The starting design is a nanobody modelled against holo-[acyl-carrier-protein] synthase from Gemmataceae. All structures and outcomes here are computed predictions, untested by experiment.

Target: MIVGIGTQVLECARVRKLIDRHGEAFLRRVYTDREIGRCNADPRTTEAFAAVWAAKDAVFRALGSPWRRGMDWTDVEIGAGNAVAVAGATADRMTAKGASRVMVTTAFCRAFATATGIALADRAG

Starting nanobody: QVQLVESGGGLVQAGDSLRLSCAASGRTSSIYNMAWFRQAPGKEREFVAAINWSLDLTYYADSVRGRFTISKDNAKNTVNLRMNSLKSEDTAIYYCAAATELILDDVPRPELFDYWGQGTQVTVSS

The predicted pose of the binder on its target:
Amino acid sequence: MIVGIGTQVLECARVRKLIDRHGEAFLRRVYTDREIGRCNADPRTTEAFAAVWAAKDAVFRALGSPWRRGMDWTDVEIGAGNAVAVAGATADRMTAKGASRVMVTTAFCRAFATATGIALADRAG
Amino acid sequence: QVQLVESGGGLVQAGDSLRLSCAASGRTSSIYNMAWFRQAPGKEREFVAAINWSLDLTYYADSVRGRFTISKDNAKNTVNLRMNSLKSEDTAIYYCAAATELILDDVPRPELFDYWGQGTQVTVSS
Repeated sequence: MIVGIGTQVLECARVRKLIDRHGEAFLRRVYTDREIGRCNADPRTTEAFAAVWAAKDAVFRALGSPWRRGMDWTDVEIGAGNAVAVAGATADRMTAKGASRVMVTTAFCRAFATATGIALADRAG
Repeated sequence: QVQLVESGGGLVQAGDSLRLSCAASGRTSSIYNMAWFRQAPGKEREFVAAINWSLDLTYYADSVRGRFTISKDNAKNTVNLRMNSLKSEDTAIYYCAAATELILDDVPRPELFDYWGQGTQVTVSS
């Protein structure tokens, strides 16, 4: 059963500017080490970073609100195949919402990256 | 909603320093960006400096880079603008603004901000 849905769209050119101007300060604020490594290995590096960030925010939104002050972007880690891992206070929000897992799908072109997150409850009986 | 109150303005001499503060209240957890804009008589409101709370990044207009510093106090929901080496061209009403959506622009336009303070006057005489 779907218990939440969220979406996000990010402009790749703006993400490129952030990377170019702020480097590690920006990357470490938003991404885990594994995400940085995977995105840097992608031939469309900027688009990969944008897609991962959009996915993280889509997950937050699916769990009830966009990122807000007090939340940590790295509570959500997007792995290979868009696998979603949730930790910290965000895992508590997931439990409170009754969600047992969150799924995300992404797409990008040179201009934009998009993501849709879906929070799911088990139908166990 | 969000309310913003500026303080710290006044009359100073060229070369002096001032520190402006902006205290936010209300639904402050929804704030992504806070910024300072200024407006001199007969001119359009112009960007001065901004801070992105979600990314912990700061931005400056070219005219103030190196002279002004924006900083935040998360515990007090306050953003400060330290203005050093003030010039007569810095004379303006300074406005604090807050946005509840993520802004990635380096020089954000005023229409991207949802909440505004009443402004505080800074006058630099020479």

Numbering is sequential along each chain, without an antibody scheme, and every replacement is in the binder. CDR1 lies along the target's W67–R69 loop. In CDR2, S54 touches target W67 and W73, while L55 rests on target L18, F26 and W53. CDR3 sets L102 and L104 against target W53, and pairs D105 and D106 with target R14 and R21. Each design is compared with its parent, the best so far.

Does S29D/L102V/D105E help or hurt binding? It is predicted to hurt. D29 keeps the backbone hydrogen bond to target R69, and E105 keeps the salt bridge to target R14. The shorter V102 loses hold of target W53, a possible cause.

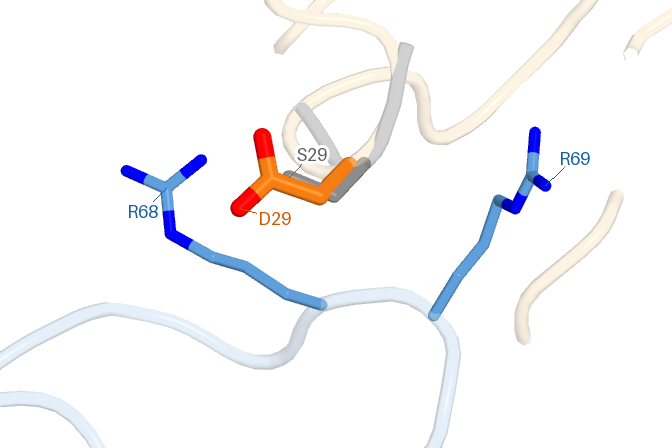
S29D beside target R68 and R69, with the old side chain gray, the new one orange and target residues blue. Each close-up shows one of several predicted models, with close polar atoms joined by dashes; the discussion ignores those that don't recur across predictions.

Would S54P/Y59R/L102F disrupt binding? Yes, predicted binding weakens. P54, lacking a backbone NH, loses the hydrogen bond to target R29. R59 gives up CDR2's faint contact with target L18 and H22. F102 still touches target W53, but binder L104 no longer does.

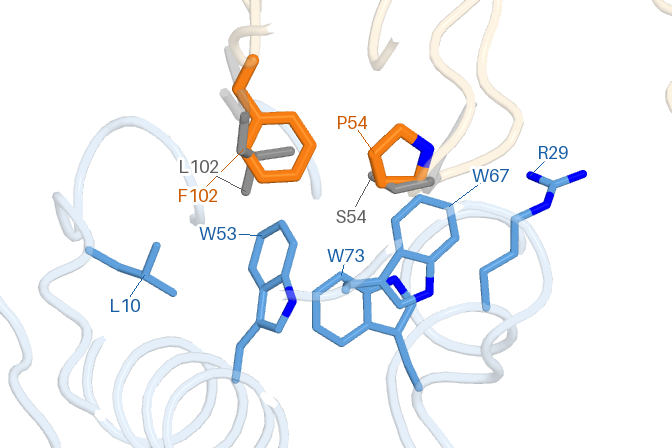
S54P and L102F with target R29, W53, W67 and W73.

Is S54F/Y59H/L104R beneficial, detrimental or neutral? Strongly detrimental in the prediction. No reliable complex emerges, so the contacts cannot say why. Phenylalanine may crowd the serine's place by the target tryptophans, and arginine at 104 would face positive target R14.

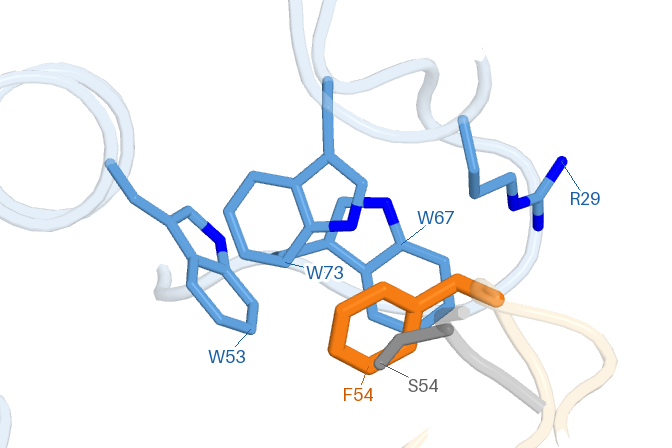
S54F laid onto the parent's pose, near target R29, W67 and W73.

With S54K/L57T/L104D, is binding increased, decreased or unchanged? Predicted binding is greatly decreased, with no dependable pose. The parent's leucines cover target H22, R14 and W53, and polar substitutes may serve those surfaces poorly.

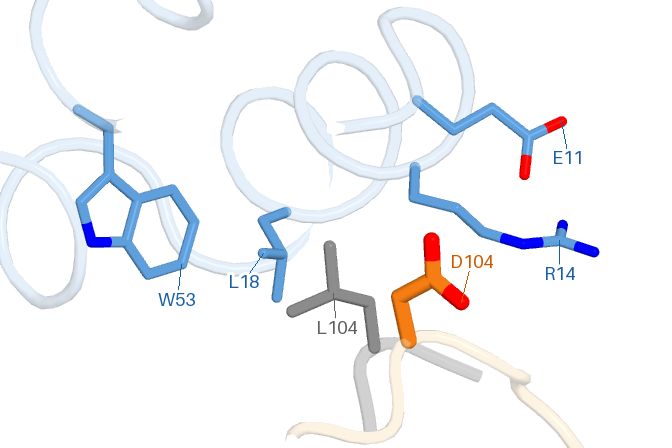
L104D laid onto the parent's pose, near target R14, L18 and W53.

Does L55F/L57V/L102N make the binder bind better? No, predicted binding stays about the same. F55 keeps the leucine's hydrophobic partners and adds target R29, which also gains a salt bridge from binder D56. V57 still touches target H22, while N102 only grazes target W53. Gains and losses may cancel.

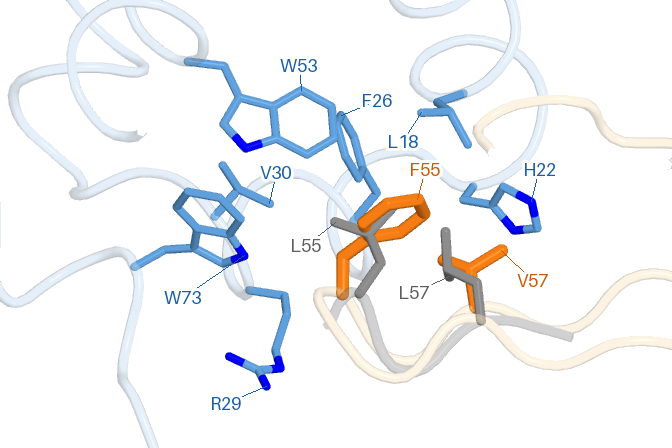
L55F and L57V among target L18, H22, F26, R29 and W53.

Does L55W/D56Q/L102S help or hurt? It is predicted to hurt badly, leaving the placement uncertain. Tryptophan may overfill the space at 55. Glutamine removes a negative charge near target R29, and serine offers little to target W53.

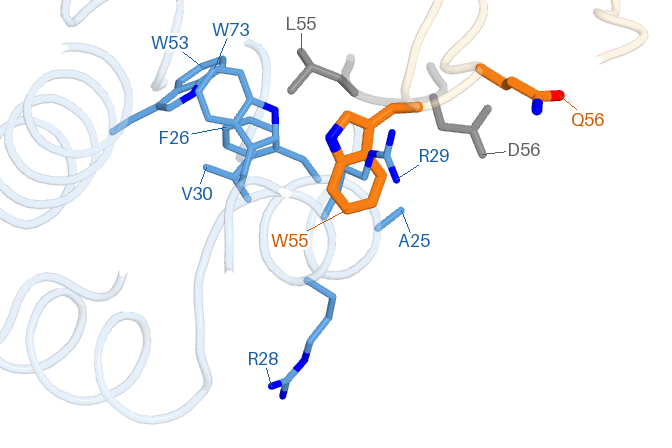
L55W and D56Q laid onto the parent's pose, near target F26, R29 and W53.

Would S54E/D105S/L112E disrupt binding? Yes, severely, according to the prediction, which finds no trustworthy arrangement. Glutamate brings charge beside the target tryptophans, and serine cannot form the salt bridge to target R14. Binder L112, in CDR3, had no lasting contact to lose.

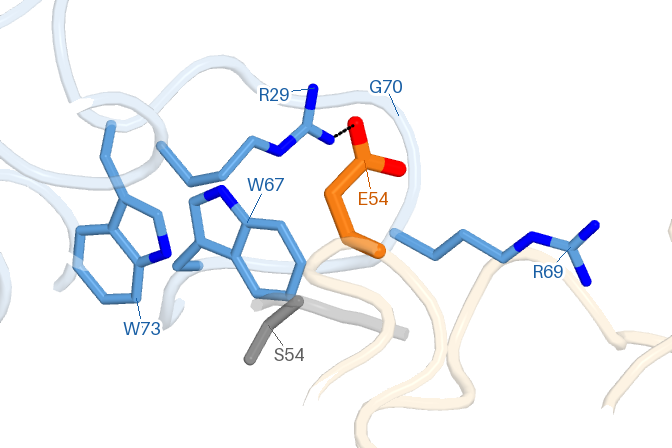
S54E near target R29, W67 and W73.

Which describes S54G/L55F/D106E: beneficial, detrimental or neutral? Highly detrimental, as modelled, with no settled pose. F55 was accommodated earlier, so suspicion falls more on glycine loosening CDR2 or on the longer acid facing target R21.

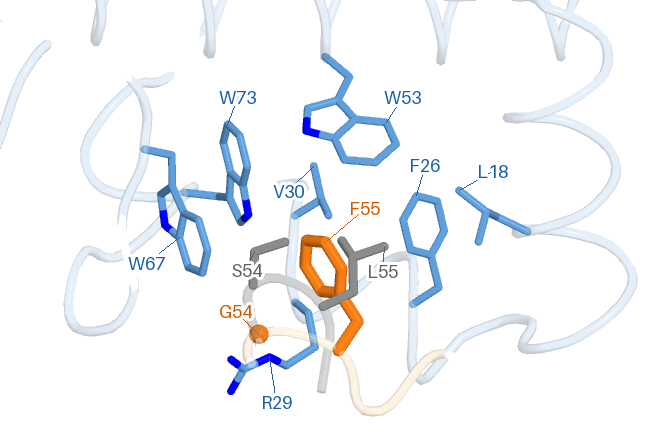
L55F and S54G among target F26, R29, W53, W67 and W73.

Does S54I/D105P/D106S increase binding, decrease it or leave it unchanged? Predicted binding decreases. I54 still lies against target W67 and W73 but loses the hydrogen bond to the latter. P105 merely touches target R14, and S106 hydrogen-bonds to target R21. New contacts from binder L102 and I103 apparently cannot offset losses that include both salt bridges.

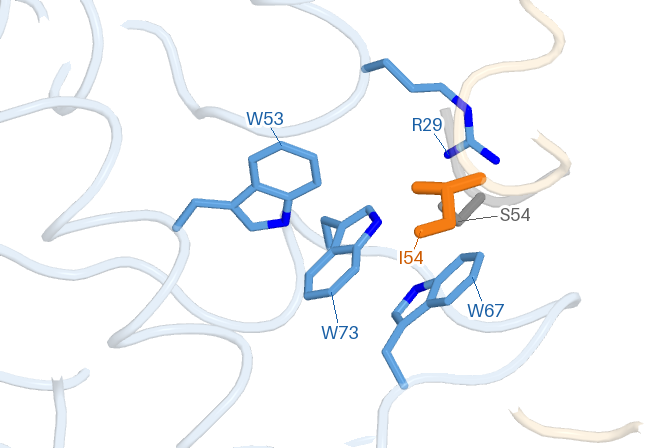
S54I with target R29, W67 and W73.

Does Y32F/L55A/D105R improve binding? No, predicted binding is far worse, and no convincing complex forms. F32 lacks the hydroxyl that could bond to target W67's backbone, A55 would leave a hydrophobic gap, and R105 would meet like charge at target R14. Any could contribute.

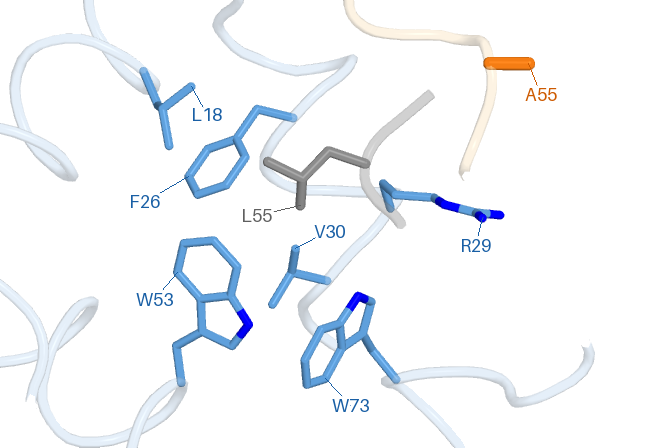
L55A laid onto the parent's pose, near target L18, F26 and W53.

Does Y59E/T100L/E101D help or hurt? It is predicted to help greatly, and this design becomes the parent. Where tyrosine only brushed the target, E59 forms a salt bridge with target R21 and a hydrogen bond with target H22. Binder L57 also gains target A25 and F26. Neither L100 nor D101, in CDR3, makes steady contact, so E59 is the likeliest contributor, though it is not tested alone.

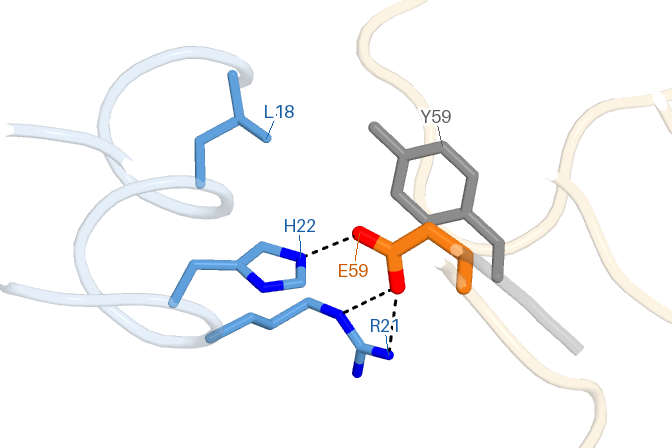
Y59E with target L18, R21 and H22.

Would S29F/D101E/L112E disrupt binding? Yes, predicted binding falls. F29 only skims target R68 and R69, as this parent's serine does, and neither glutamate engages the target. Binder T28 loses its hydrogen bond to target R69, and binder L57 loses target A25. The replaced residues' own contacts do not explain the drop.

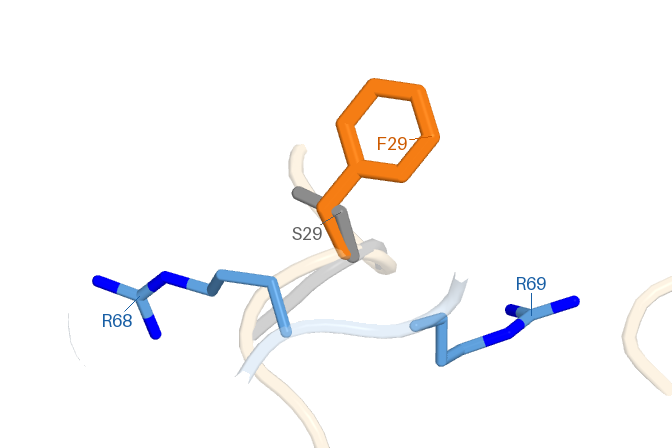
S29F beside target R68 and R69.

Is S29F/Y32S/N52S beneficial, detrimental or neutral? Beneficial in the prediction, making it the new parent. Here F29 lies against target R68 and makes a backbone hydrogen bond with target R69. S32 gives up most of the tyrosine's contact with target W67, S52 in CDR2 has no stable partner, and binder L102 gains target W73. Since F29 engaged less beside Y32, the smaller neighbour may let CDR1 settle differently.

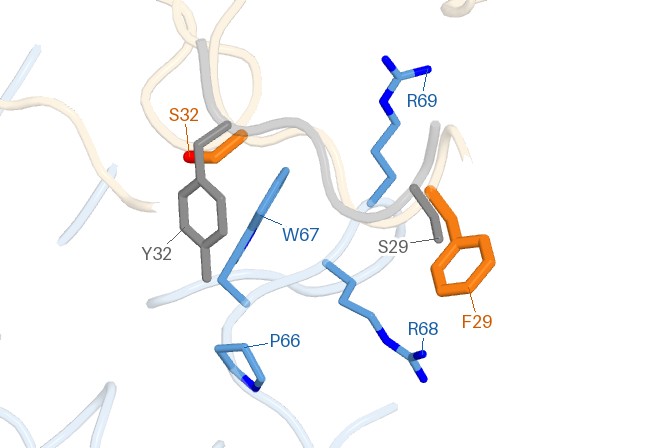
S29F and Y32S along target W67, R68 and R69.

With F29S/S54E/L55I, is binding increased, decreased or unchanged? Sharply decreased, by prediction. S29 lets go of most contact with target R68 and R69. E54 loses the hydrogen bond to target R29 and the packing against target W73. I55 keeps its hydrophobic partners and adds target L18, so the other two look more suspect.

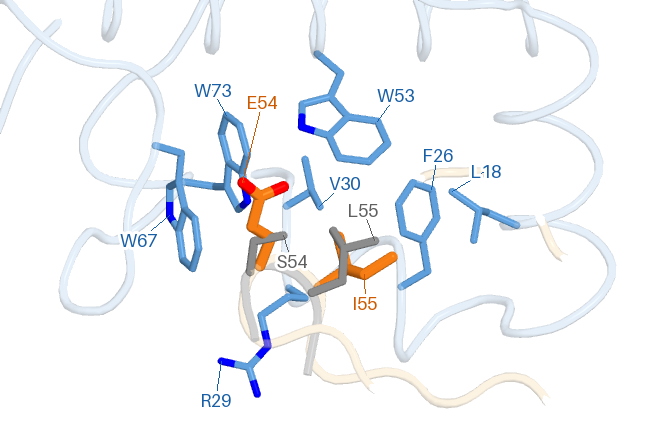
L55I and S54E among target L18, F26, R29, W53, W67 and W73.

Does F29D/D101E/F113Y make the binder bind better? Yes, predicted binding goes up, and the replacements are kept. D29 retains the backbone bond to target R69 and adds a salt bridge to target R68. The restored E101 reaches target R61, while Y113 in CDR3 makes no steady contact. Both acids appeared in designs that fared worse, without these bridges, so their value probably depends on their surroundings.

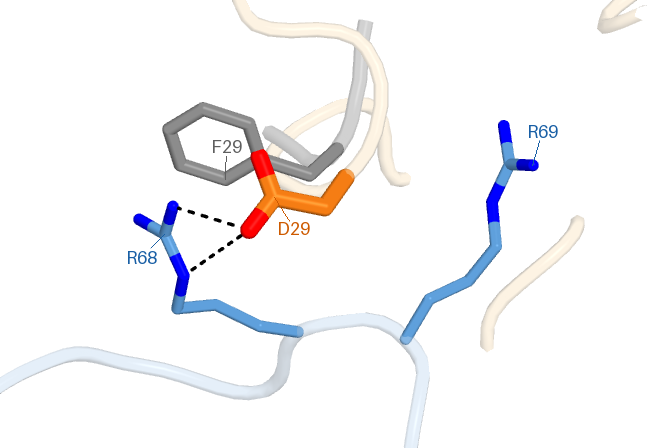
F29D beside target R68 and R69.

This design is the best overall, with a confidently modelled interface and far better predicted binding than the start. It carries S29D/Y32S/N52S/Y59E/T100L/F113Y.

Final nanobody: QVQLVESGGGLVQAGDSLRLSCAASGRTDSISNMAWFRQAPGKEREFVAAISWSLDLTEYADSVRGRFTISKDNAKNTVNLRMNSLKSEDTAIYYCAAALELILDDVPRPELYDYWGQGTQVTVSS

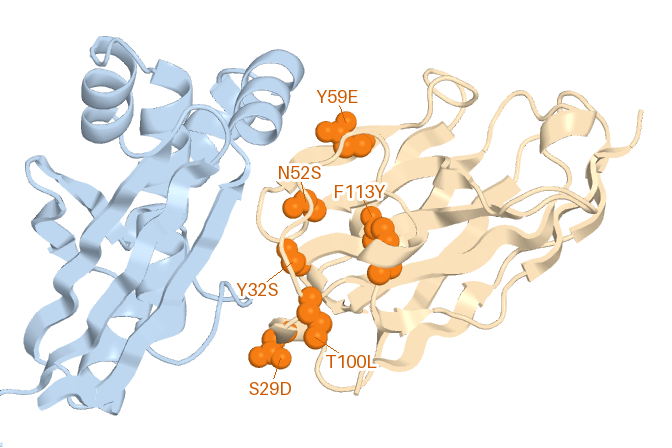
The final complex, with the target pale blue, the binder pale orange and side chains that differ from the start as orange spheres.

The predictions favor a hydrophobic centre ringed by acids. Binder L55, L57, L102 and L104 cover target F26, W53, W73 and their neighbours. Leucine suits these positions, though F55 and V57 are tolerated in one design. Binder W53 and S54 supply backbone-mediated hydrogen bonds to target R29. Serine looks safest at 54, since every design replacing it fares worse, although always alongside other changes.

Around that centre, the predictions favor binder D29, E59, E101 and D105 facing target R68, R21, R61 and R14 respectively, with D106 also beside target R21. They argue against stripping away those acids, placing positive charge opposite the arginines, or putting very small, oversized or charged side chains into the hydrophobic centre.